Mutations in a nanobody designed against a PadR-family regulator

The target is the transcription regulator PadR N-terminal domain-containing protein from Bacillota.

Target sequence: MDEKLRKTYLPMTETAFYILLSLIEPRHGYAIIENVAGMTKNRIKLGPGTIYGSLSKMSKDGLIQIIQEESNRKIYQITETGKEILHLEKTRIEELYRNTRGI

Starting nanobody, numbered sequentially rather than by an antibody scheme: QVQLQESGGGLVQPGGSLRLSCAASGFTFSKSAMYWVRQAPEKGLEWVSTIFLDPSLTYYKDSVKGRFTVSRDNAKNTLYLQMNSLKPEDAAQYYCAKGDPSKRIGGLTGRIFDYRGQGTQVTVSS

Predicted structure:
């Protein structure tokens, strides 16, 4: 793993985390918005500007890739690098969770 | 040099089955995500399936879920696509493709179709 990527993406913002998580399956932008809203019971409702900016940055950094273009839509999927970042963040979250035992 | 060679296509009746193979060489197969894509007449390339380094992590286009199964044998550098319950709309030239996440770091948008074989034809007679 590139150390620059670790510094850039760990810890992840909650928005970046859920966008990346929702791209384990291939999705276009609107489907990501719906999936994140569903997973968080509408606590996180992504705006188009936020998702466009996040998709552009993560694609540039190699965490996601475009696997198909249809009409005026791009379909994205997580890369192996993106899955490594998710795994590292999962480990960090598990540590936080364990340290809350007894509350 | 990356080489991918698809085989196993042919003519089947609707409801039939075919198993496609993709022989890979020129790269570390076990460290690449692999993909199946297809191209029908009058259509562009269409993603069909993804398999990651962990072979249990497989994903499919909705229209083929439950009918197609992607798998890999890292010891033989071979990717497979088992196609069951074939429909006329599945008729296409099928290609395997490789991912290369190391080349996408630094702002490149991945285009998995840049590394693909010559394809194998699947024809489904109505």
């Amino acid at each position: 793993m590139d150390e620059k990527l670790r510094k850039t993406y760990l810890p992840m913002t909650e928005t970046a985390f859920y966008i990346l998580l929702s791209l384990i399956e291939p999705r276009h932008g609107y489907a990501i918005i719906e999936n994140v809203a569903g997973m968080t019971k509408n606590r996180i409702k992504l705006g188009p500007g936020t998702i466009y900016g996040s998709l552009s940055k993560m694609s540039k950094d190699g965490l996601i890739q475009i696997i198909q273009e249809e009409s005026n839509r791009k379909i994205y999927q997580i890369t192996e690098t993106g899955k490594e970042i998710l795994h590292l963040e999962k480990t960090r979250i598990e540590e936080l969770y364990r340290n809350t035992r007894g509350i | 040099q990356v080489q991918l060679q698809e085989s196993g296509g042919g003519l089947v009746q609707p409801g039939g089955s075919l198993r496609l193979s993709c022989a890979a060489s020129g790269f570390t197969f076990s460290k690449s995500a692999m993909y199946w894509v297809r191209q029908a007449p009058e259509k562009g390339l269409e993603w069909v399936s993804t398999i990651f380094l962990d072979p249990s992590l497989t994903y499919y286009k909705d229209s083929v879920k439950g009918r197609f199964t992607v798998s890999r044998d890292n010891a033989k550098n071979t990717l497979y696509l088992q196609m069951n319950s074939l429909k006329p709309e599945d008729a296409a030239q099928y290609y395997c493709a490789k991912g290369d996440p190391s080349k996408r770091i630094g702002g490149l948008t991945g285009r998995i179709f840049d590394y693909r074989g010559q394809g194998t034809q699947v024809t489904v007679s109505s």

Every structure and binding outcome here is a computed prediction, with no measurement behind it.

What happens with phenylalanine in place of the binder's Tyr35, a CDR1 residue that hydrogen-bonds to target Gln65?

Result: The design is expected to be a much weaker binder, and the starting nanobody remains the baseline, the best design so far. No reliable bound arrangement emerges. Since phenylalanine is tyrosine without its hydroxyl, the lost hydrogen bond is the likely cause.

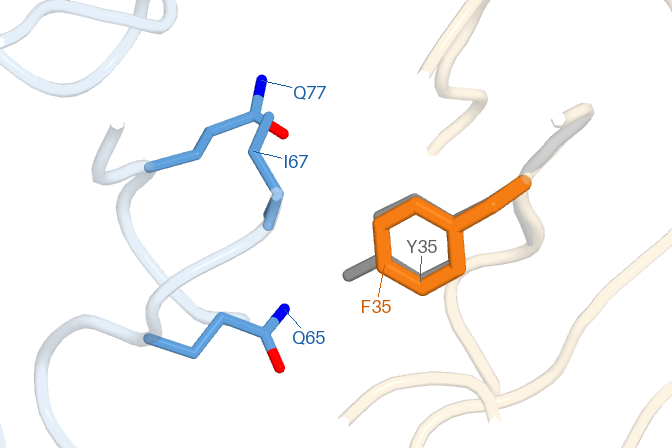
Phenylalanine (orange) in place of Tyr35 (gray), overlaid on the baseline pose, with target Gln65, Ile67 and Gln77 in blue. Each close-up shows one of several predicted models, with close polar atoms joined by dashes; some don't hold up in repeat predictions, and the text doesn't count them.

How does the binder fare with threonine in place of Tyr35 and histidine in place of Phe52? Tyr35 bonds to target Gln65, while Phe52, in CDR2, rests against target Gln77, Glu80 and Lys83.

Result: The pair is predicted to diminish binding greatly and is dropped. The new contacts are uncertain. Threonine may be too short to reach Gln65, and histidine offers a smaller, more polar ring, but their effects cannot be separated.

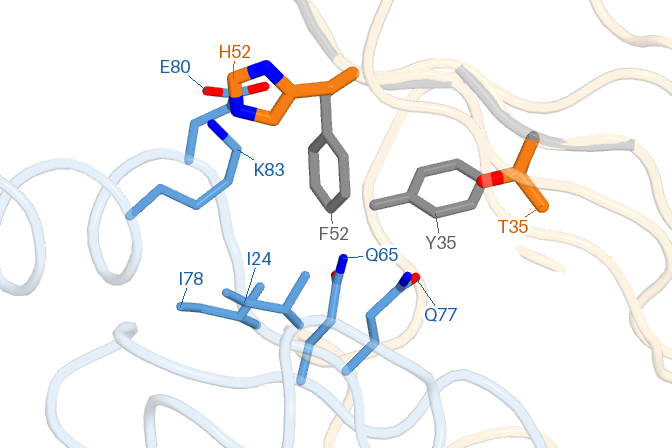
Threonine in place of Tyr35 and histidine in place of Phe52, overlaid on the baseline pose near target Gln65, Gln77, Glu80 and Lys83.

What does aspartate do in place of the binder's Tyr35, the hydrogen-bond partner of target Gln65?

Result: Predicted binding is much diminished, so tyrosine stays. The complex cannot be modelled with confidence. Aspartate can accept hydrogen bonds, but it is short and charged, which suggests that this position needs tyrosine's reach together with its hydroxyl.

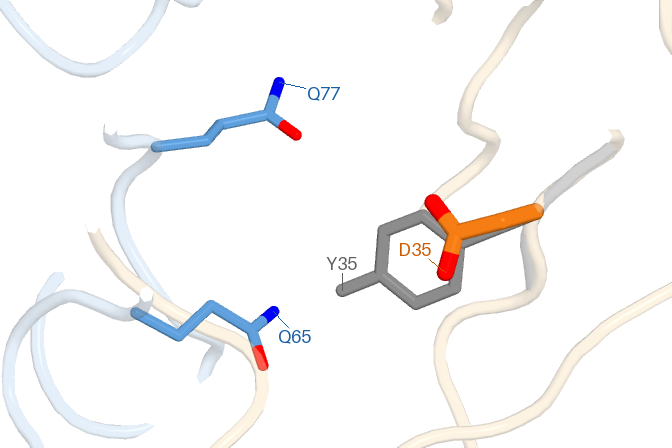
Aspartate in place of Tyr35, overlaid on the baseline pose beside target Gln65 and Gln77.

The binder's Thr50, in CDR2, lies against Gln77 on a target strand and hydrogen-bonds to it. What follows from tyrosine in place of Thr50?

Result: A much weaker binder is expected, and threonine is kept. The nanobody finds no convincing placement, perhaps because a large ring cannot fit where a small side chain already meets the target.

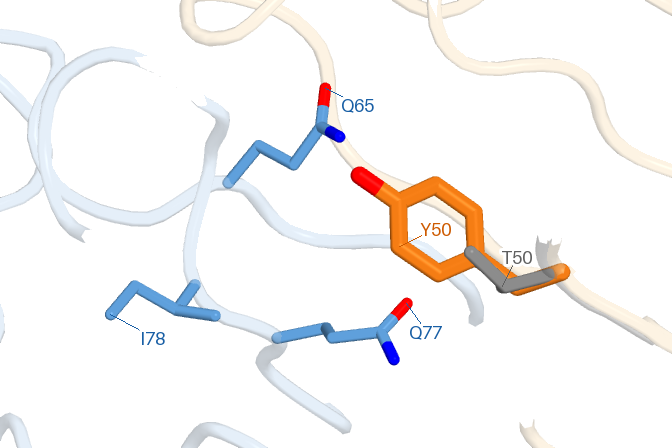
Tyrosine in place of Thr50, overlaid on the baseline pose with target Gln65, Gln77 and Ile78.

What about leucine in place of the binder's Phe52, whose ring contacts target Gln77, Glu80 and Lys83?

Result: This mutation is predicted to diminish binding sharply and is set aside. There is no dependable model of its contacts. Leucine is also hydrophobic, so the size and flat face of the ring probably matter for covering the carbon portions of these polar target side chains.

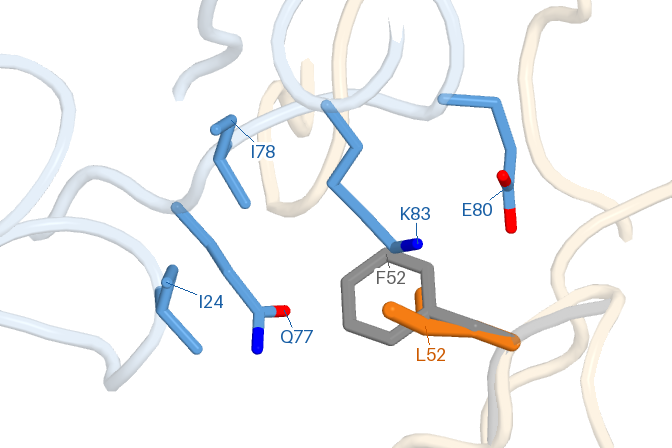
Leucine in place of Phe52, overlaid on the baseline pose near target Gln77, Glu80 and Lys83.

How does the binder respond to methionine in place of Leu57 and glycine in place of Ile105? Leu57, in CDR2, grazes target Lys83, and Ile105, in CDR3, has no consistent target contact.

Result: The design is expected to be a stronger binder and becomes the baseline. Met57 settles against target Lys83, while Gly105 still has no steady partner. Methionine's longer, flexible chain may reach the lysine more easily, and glycine may let CDR3 bend differently, but neither mutation can be credited alone.

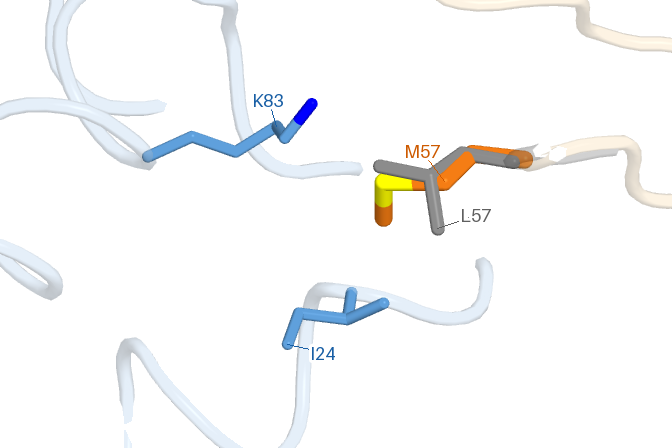
Methionine in place of Leu57, with target Ile24 and Lys83.

In this baseline, the binder's Phe52 touches target Ile78 as well as Gln77, Glu80 and Lys83. What is the effect of arginine in place of Phe52?

Result: Binding is predicted to be greatly diminished, and the baseline holds. No trustworthy complex is obtained. Arginine could in principle pair with Glu80, but it removes a nonpolar ring and brings positive charge near Lys83, either of which may be costly.

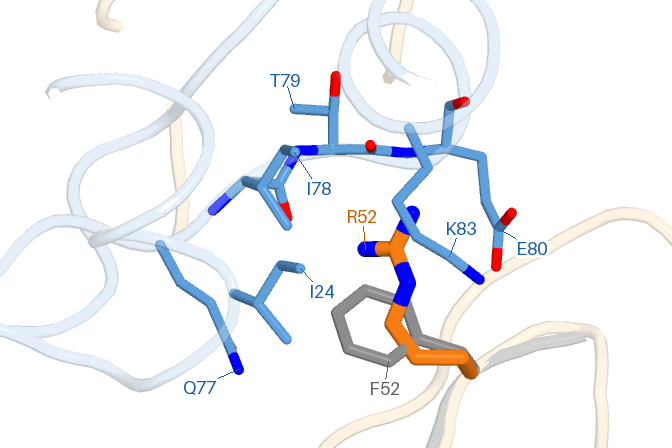
Arginine in place of Phe52, overlaid on the baseline pose near target Gln77, Ile78, Glu80 and Lys83.

What if the binder has asparagine in place of Tyr35 and leucine in place of Phe113? The tyrosine bonds to target Gln65, and Phe113, in CDR3, now only brushes target Ile67.

Result: This design is expected to be a far weaker binder and is discarded. Its position on the target is unresolved. Losing Tyr35 could suffice, given the single mutations there, so the effect of Leu113 remains unknown.

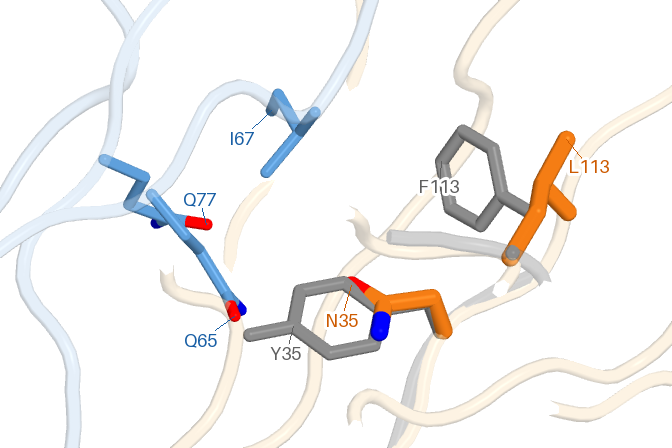
Asparagine in place of Tyr35 and leucine in place of Phe113, overlaid on the baseline pose with target Gln65, Ile67 and Gln77.

The binder's Thr109, in CDR3, makes glancing contact with target Ile66, Glu69 and Lys74. How does tryptophan in place of Thr109 fare?

Result: It is predicted to diminish binding severely, so threonine stays. The model gives no secure view of the new contacts. The bulky indole may crowd the target's strands or distort CDR3, since light contact need not mean spare room.

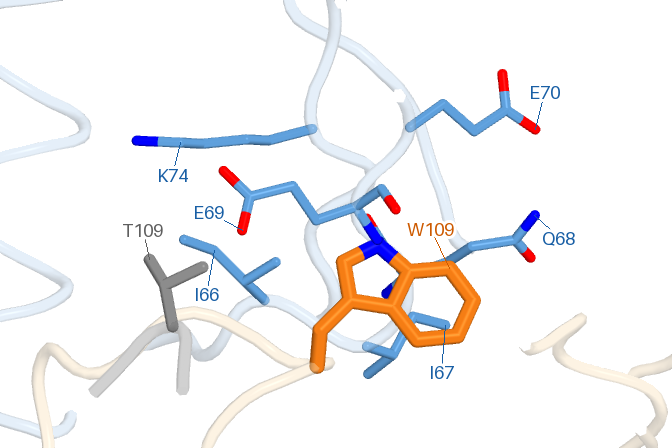
Tryptophan in place of Thr109, overlaid on the baseline pose near target Ile66, Glu69 and Lys74.

With Met57 and Gly105 now in the binder, what comes of leucine in place of Phe52, which lies against target Gln77, Ile78, Glu80 and Lys83?

Result: Once again a much weaker binder is expected, with no reliable placement, and Phe52 is retained. The two adopted mutations apparently do not compensate for the missing ring.

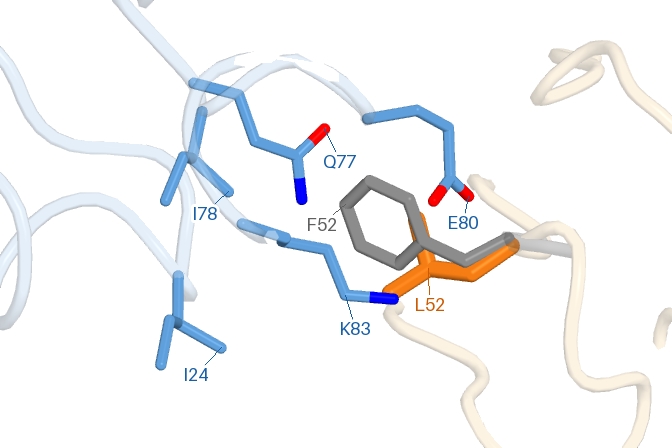
Leucine in place of Phe52, overlaid on the baseline pose near target Gln77, Ile78, Glu80 and Lys83.

What happens with glutamine in place of Phe52 and arginine in place of Tyr59, both in the binder's CDR2? Phe52 covers the patch around target Gln77 and Glu80, while Tyr59 leans on Ile24 and Glu25 in a target loop.

Result: Together they are predicted to diminish binding greatly, and neither is kept. The bound arrangement is uncertain. Trading two aromatic rings for flexible polar chains probably costs packing, though the share due to Arg59 cannot be isolated.

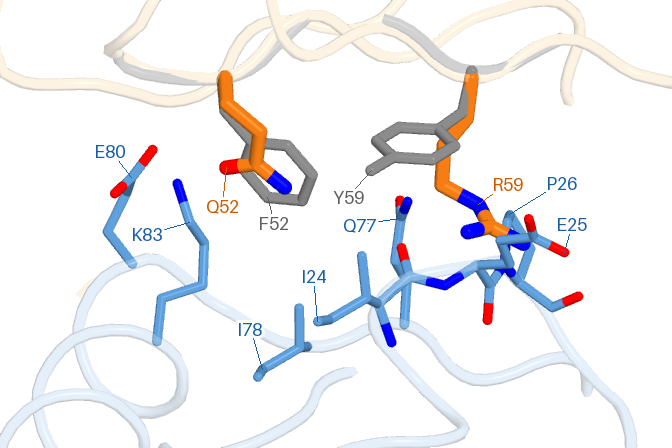
Glutamine in place of Phe52 and arginine in place of Tyr59, overlaid on the baseline pose near target Ile24, Glu25, Gln77 and Glu80.

The binder's Leu53, in CDR2, rests against target Glu80 and hydrogen-bonds to it through the backbone. What does histidine in place of Leu53 do?

Result: Predicted binding is essentially unchanged, and the baseline stays. His53 keeps both interactions and adds a side-chain hydrogen bond to Glu80, while the binder's Ala33 gains packing and a backbone hydrogen bond with the same glutamate. These added contacts do not explain the level outcome.

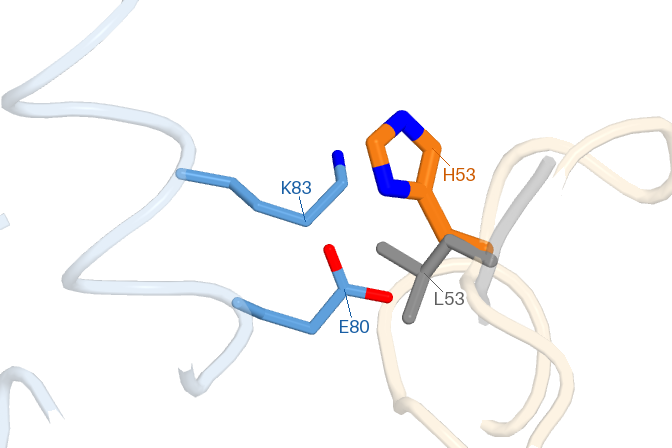
Histidine in place of Leu53, with target Glu80 and Lys83.

And what of alanine in place of the binder's Leu53, with its packing and backbone hydrogen bond to target Glu80?

Result: The mutation is predicted to boost binding and joins the baseline. Ala53 gives up the packing but keeps the backbone bond. Leucine, histidine and alanine all make that bond, so it may be the useful interaction, with a small side chain fitting more easily beside the target helix.

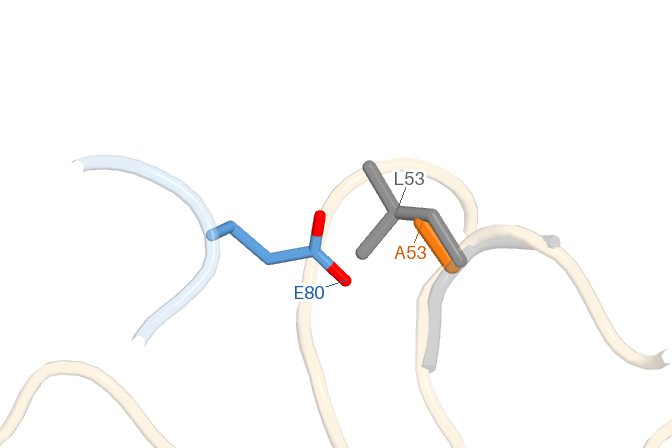
Alanine in place of Leu53, with target Glu80.

The binder's Gly99, in CDR3, scarcely reaches target Gln65. How does the design change with phenylalanine in place of Gly99?

Result: It is expected to be a stronger binder and becomes the baseline. Phe99 lies against target Gln65 and Ile67, probably filling space over that strand. Elsewhere, the binder's Trp47, Leu108 and Ile112 gain packing against target Gln68, Ser56 and Glu69, respectively, suggesting a closer fit beyond the mutation itself.

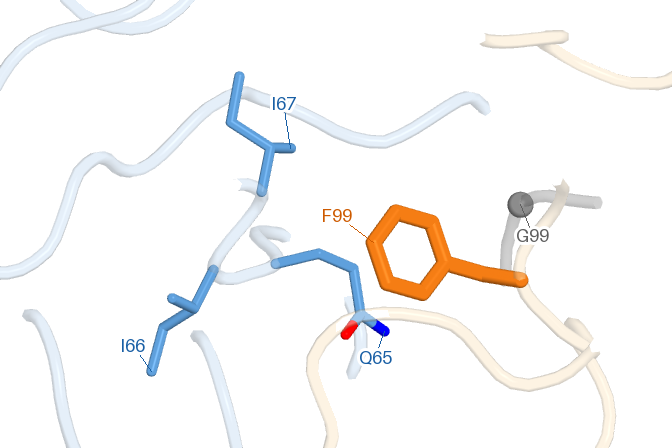
Phenylalanine in place of Gly99, with target Gln65, Ile66 and Ile67.

What follows from leucine in place of Phe99 and serine in place of Ile112, both in the binder's CDR3? Phe99 contacts target Gln65 and Ile67, and Ile112 contacts target Glu69.

Result: The pair is predicted to diminish binding and is not adopted. Leu99 reaches Gln65 but not Ile67, and Ser112 only skims target Ile66 and Ile67. The binder's Leu108 loses its packing against target Ser56, although its Leu45 gains a backbone hydrogen bond to target Gln68. Reduced nonpolar contact at either mutated position could be responsible.

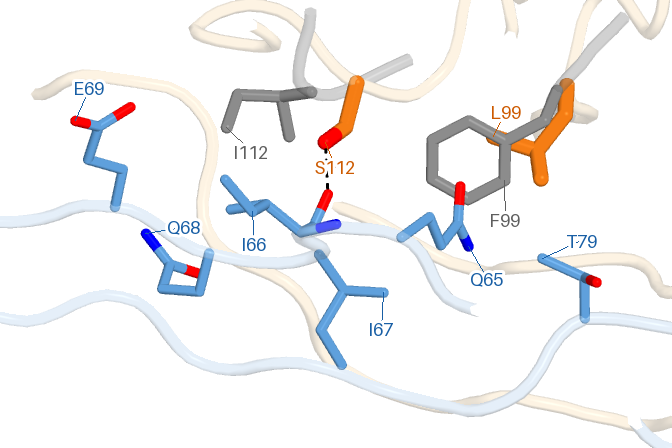
Leucine in place of Phe99 and serine in place of Ile112, near target Gln65, Ile66, Ile67 and Glu69.

The binder's Ala33, in CDR1, lightly touches target Glu80. What is the effect of asparagine in place of Ala33?

Result: A much weaker binder is expected, so alanine stays. No well-defined complex is predicted. There may be too little room beside Glu80 for asparagine, whatever hydrogen bonds its amide could offer.

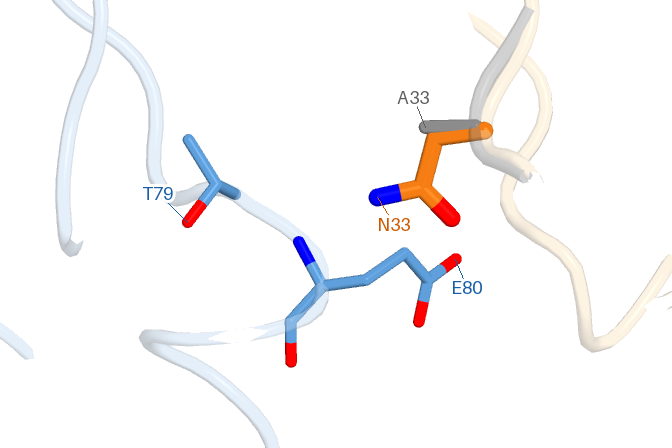
Asparagine in place of Ala33, overlaid on the baseline pose with target Thr79 and Glu80.

How does histidine fare in place of the binder's Ala33, at the same slight contact with target Glu80?

Result: It too is predicted to diminish binding greatly and is dropped. Its contacts cannot be read reliably. Both replacements are larger and more polar than alanine, consistent with a tight space suited to a methyl group.

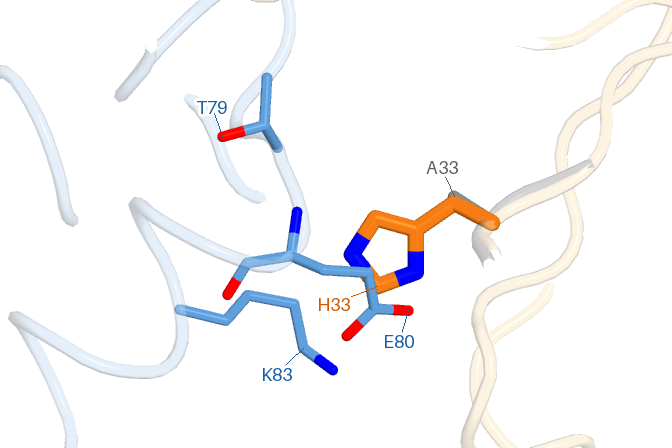
Histidine in place of Ala33, overlaid on the baseline pose with target Thr79, Glu80 and Lys83.

What if the binder carries tyrosine in place of Ser32 and tyrosine in place of Ile112? Ser32, in CDR1, grazes target Glu80, while Ile112 sits against target Glu69.

Result: The design is expected to be a far weaker binder, and the baseline stands. Tyr32 still only grazes Glu80, and Tyr112 has no stable target contact. The binder's Trp47 and Leu108 also lose their packing against target Gln68 and Ser56, respectively. Tyr112 may unsettle CDR3, but a contribution from Tyr32 cannot be excluded.

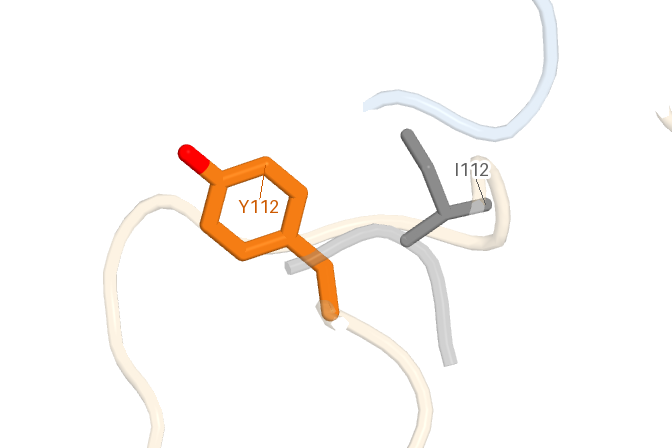
Tyrosine in place of Ile112, with the baseline binder overlaid on the new pose and no target residue near enough to draw.

The best design overall has alanine in place of Leu53, methionine in place of Leu57, phenylalanine in place of Gly99 and glycine in place of Ile105. Its interface is confidently modelled, and it is expected to be a much stronger binder than the starting nanobody.

Final sequence: QVQLQESGGGLVQPGGSLRLSCAASGFTFSKSAMYWVRQAPEKGLEWVSTIFADPSMTYYKDSVKGRFTVSRDNAKNTLYLQMNSLKPEDAAQYYCAKFDPSKRGGGLTGRIFDYRGQGTQVTVSS

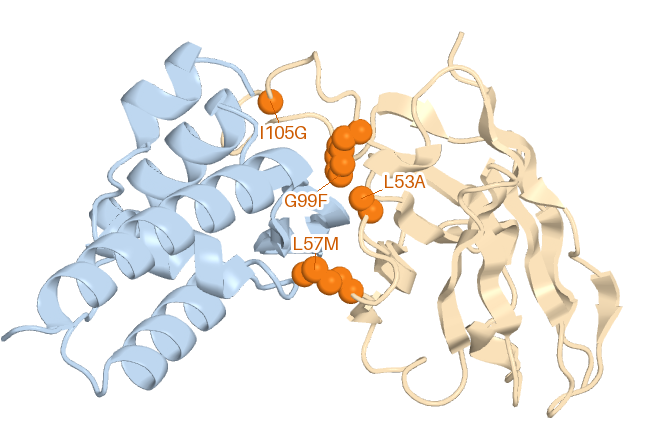
The whole final complex, with the target pale blue, the binder pale orange and the side chains that differ from the start as orange spheres.

Against this target, the predictions favor aromatic side chains over the strands and their neighbors. The binder's Phe52 covers target Gln77, Ile78, Glu80 and Lys83, and its Phe99 covers target Gln65 and Ile67. Framework Trp47 meets target Pro26, Ile67 and Gln68, binder Tyr59 meets the target loop from Ile24 to Pro26, and binder Ile112 and Phe113 meet target Glu69 and Ile67, though none of these four is varied alone.

CDR3 extends the modelled interface. Its Arg104 forms a salt bridge with target Asp2, its Gly105 and Gly107 make backbone hydrogen bonds to target Ser59, and its Leu108 rests on the target helix at Tyr52, Leu55 and Ser56. Their individual contributions are untested, as is that of binder Met57 against target Lys83.

Near target Gln77 and Glu80, the predictions also favor small binder residues: a hydrogen-bonding threonine at 50 and alanine at 33 and 53. Tyrosine is preferred at binder position 35, although its early hydrogen bond to target Gln65 is not among the final design's contacts. The predictions argue against removing that hydroxyl, replacing the ring of Phe52, or adding bulk at binder positions 33, 50 and 109.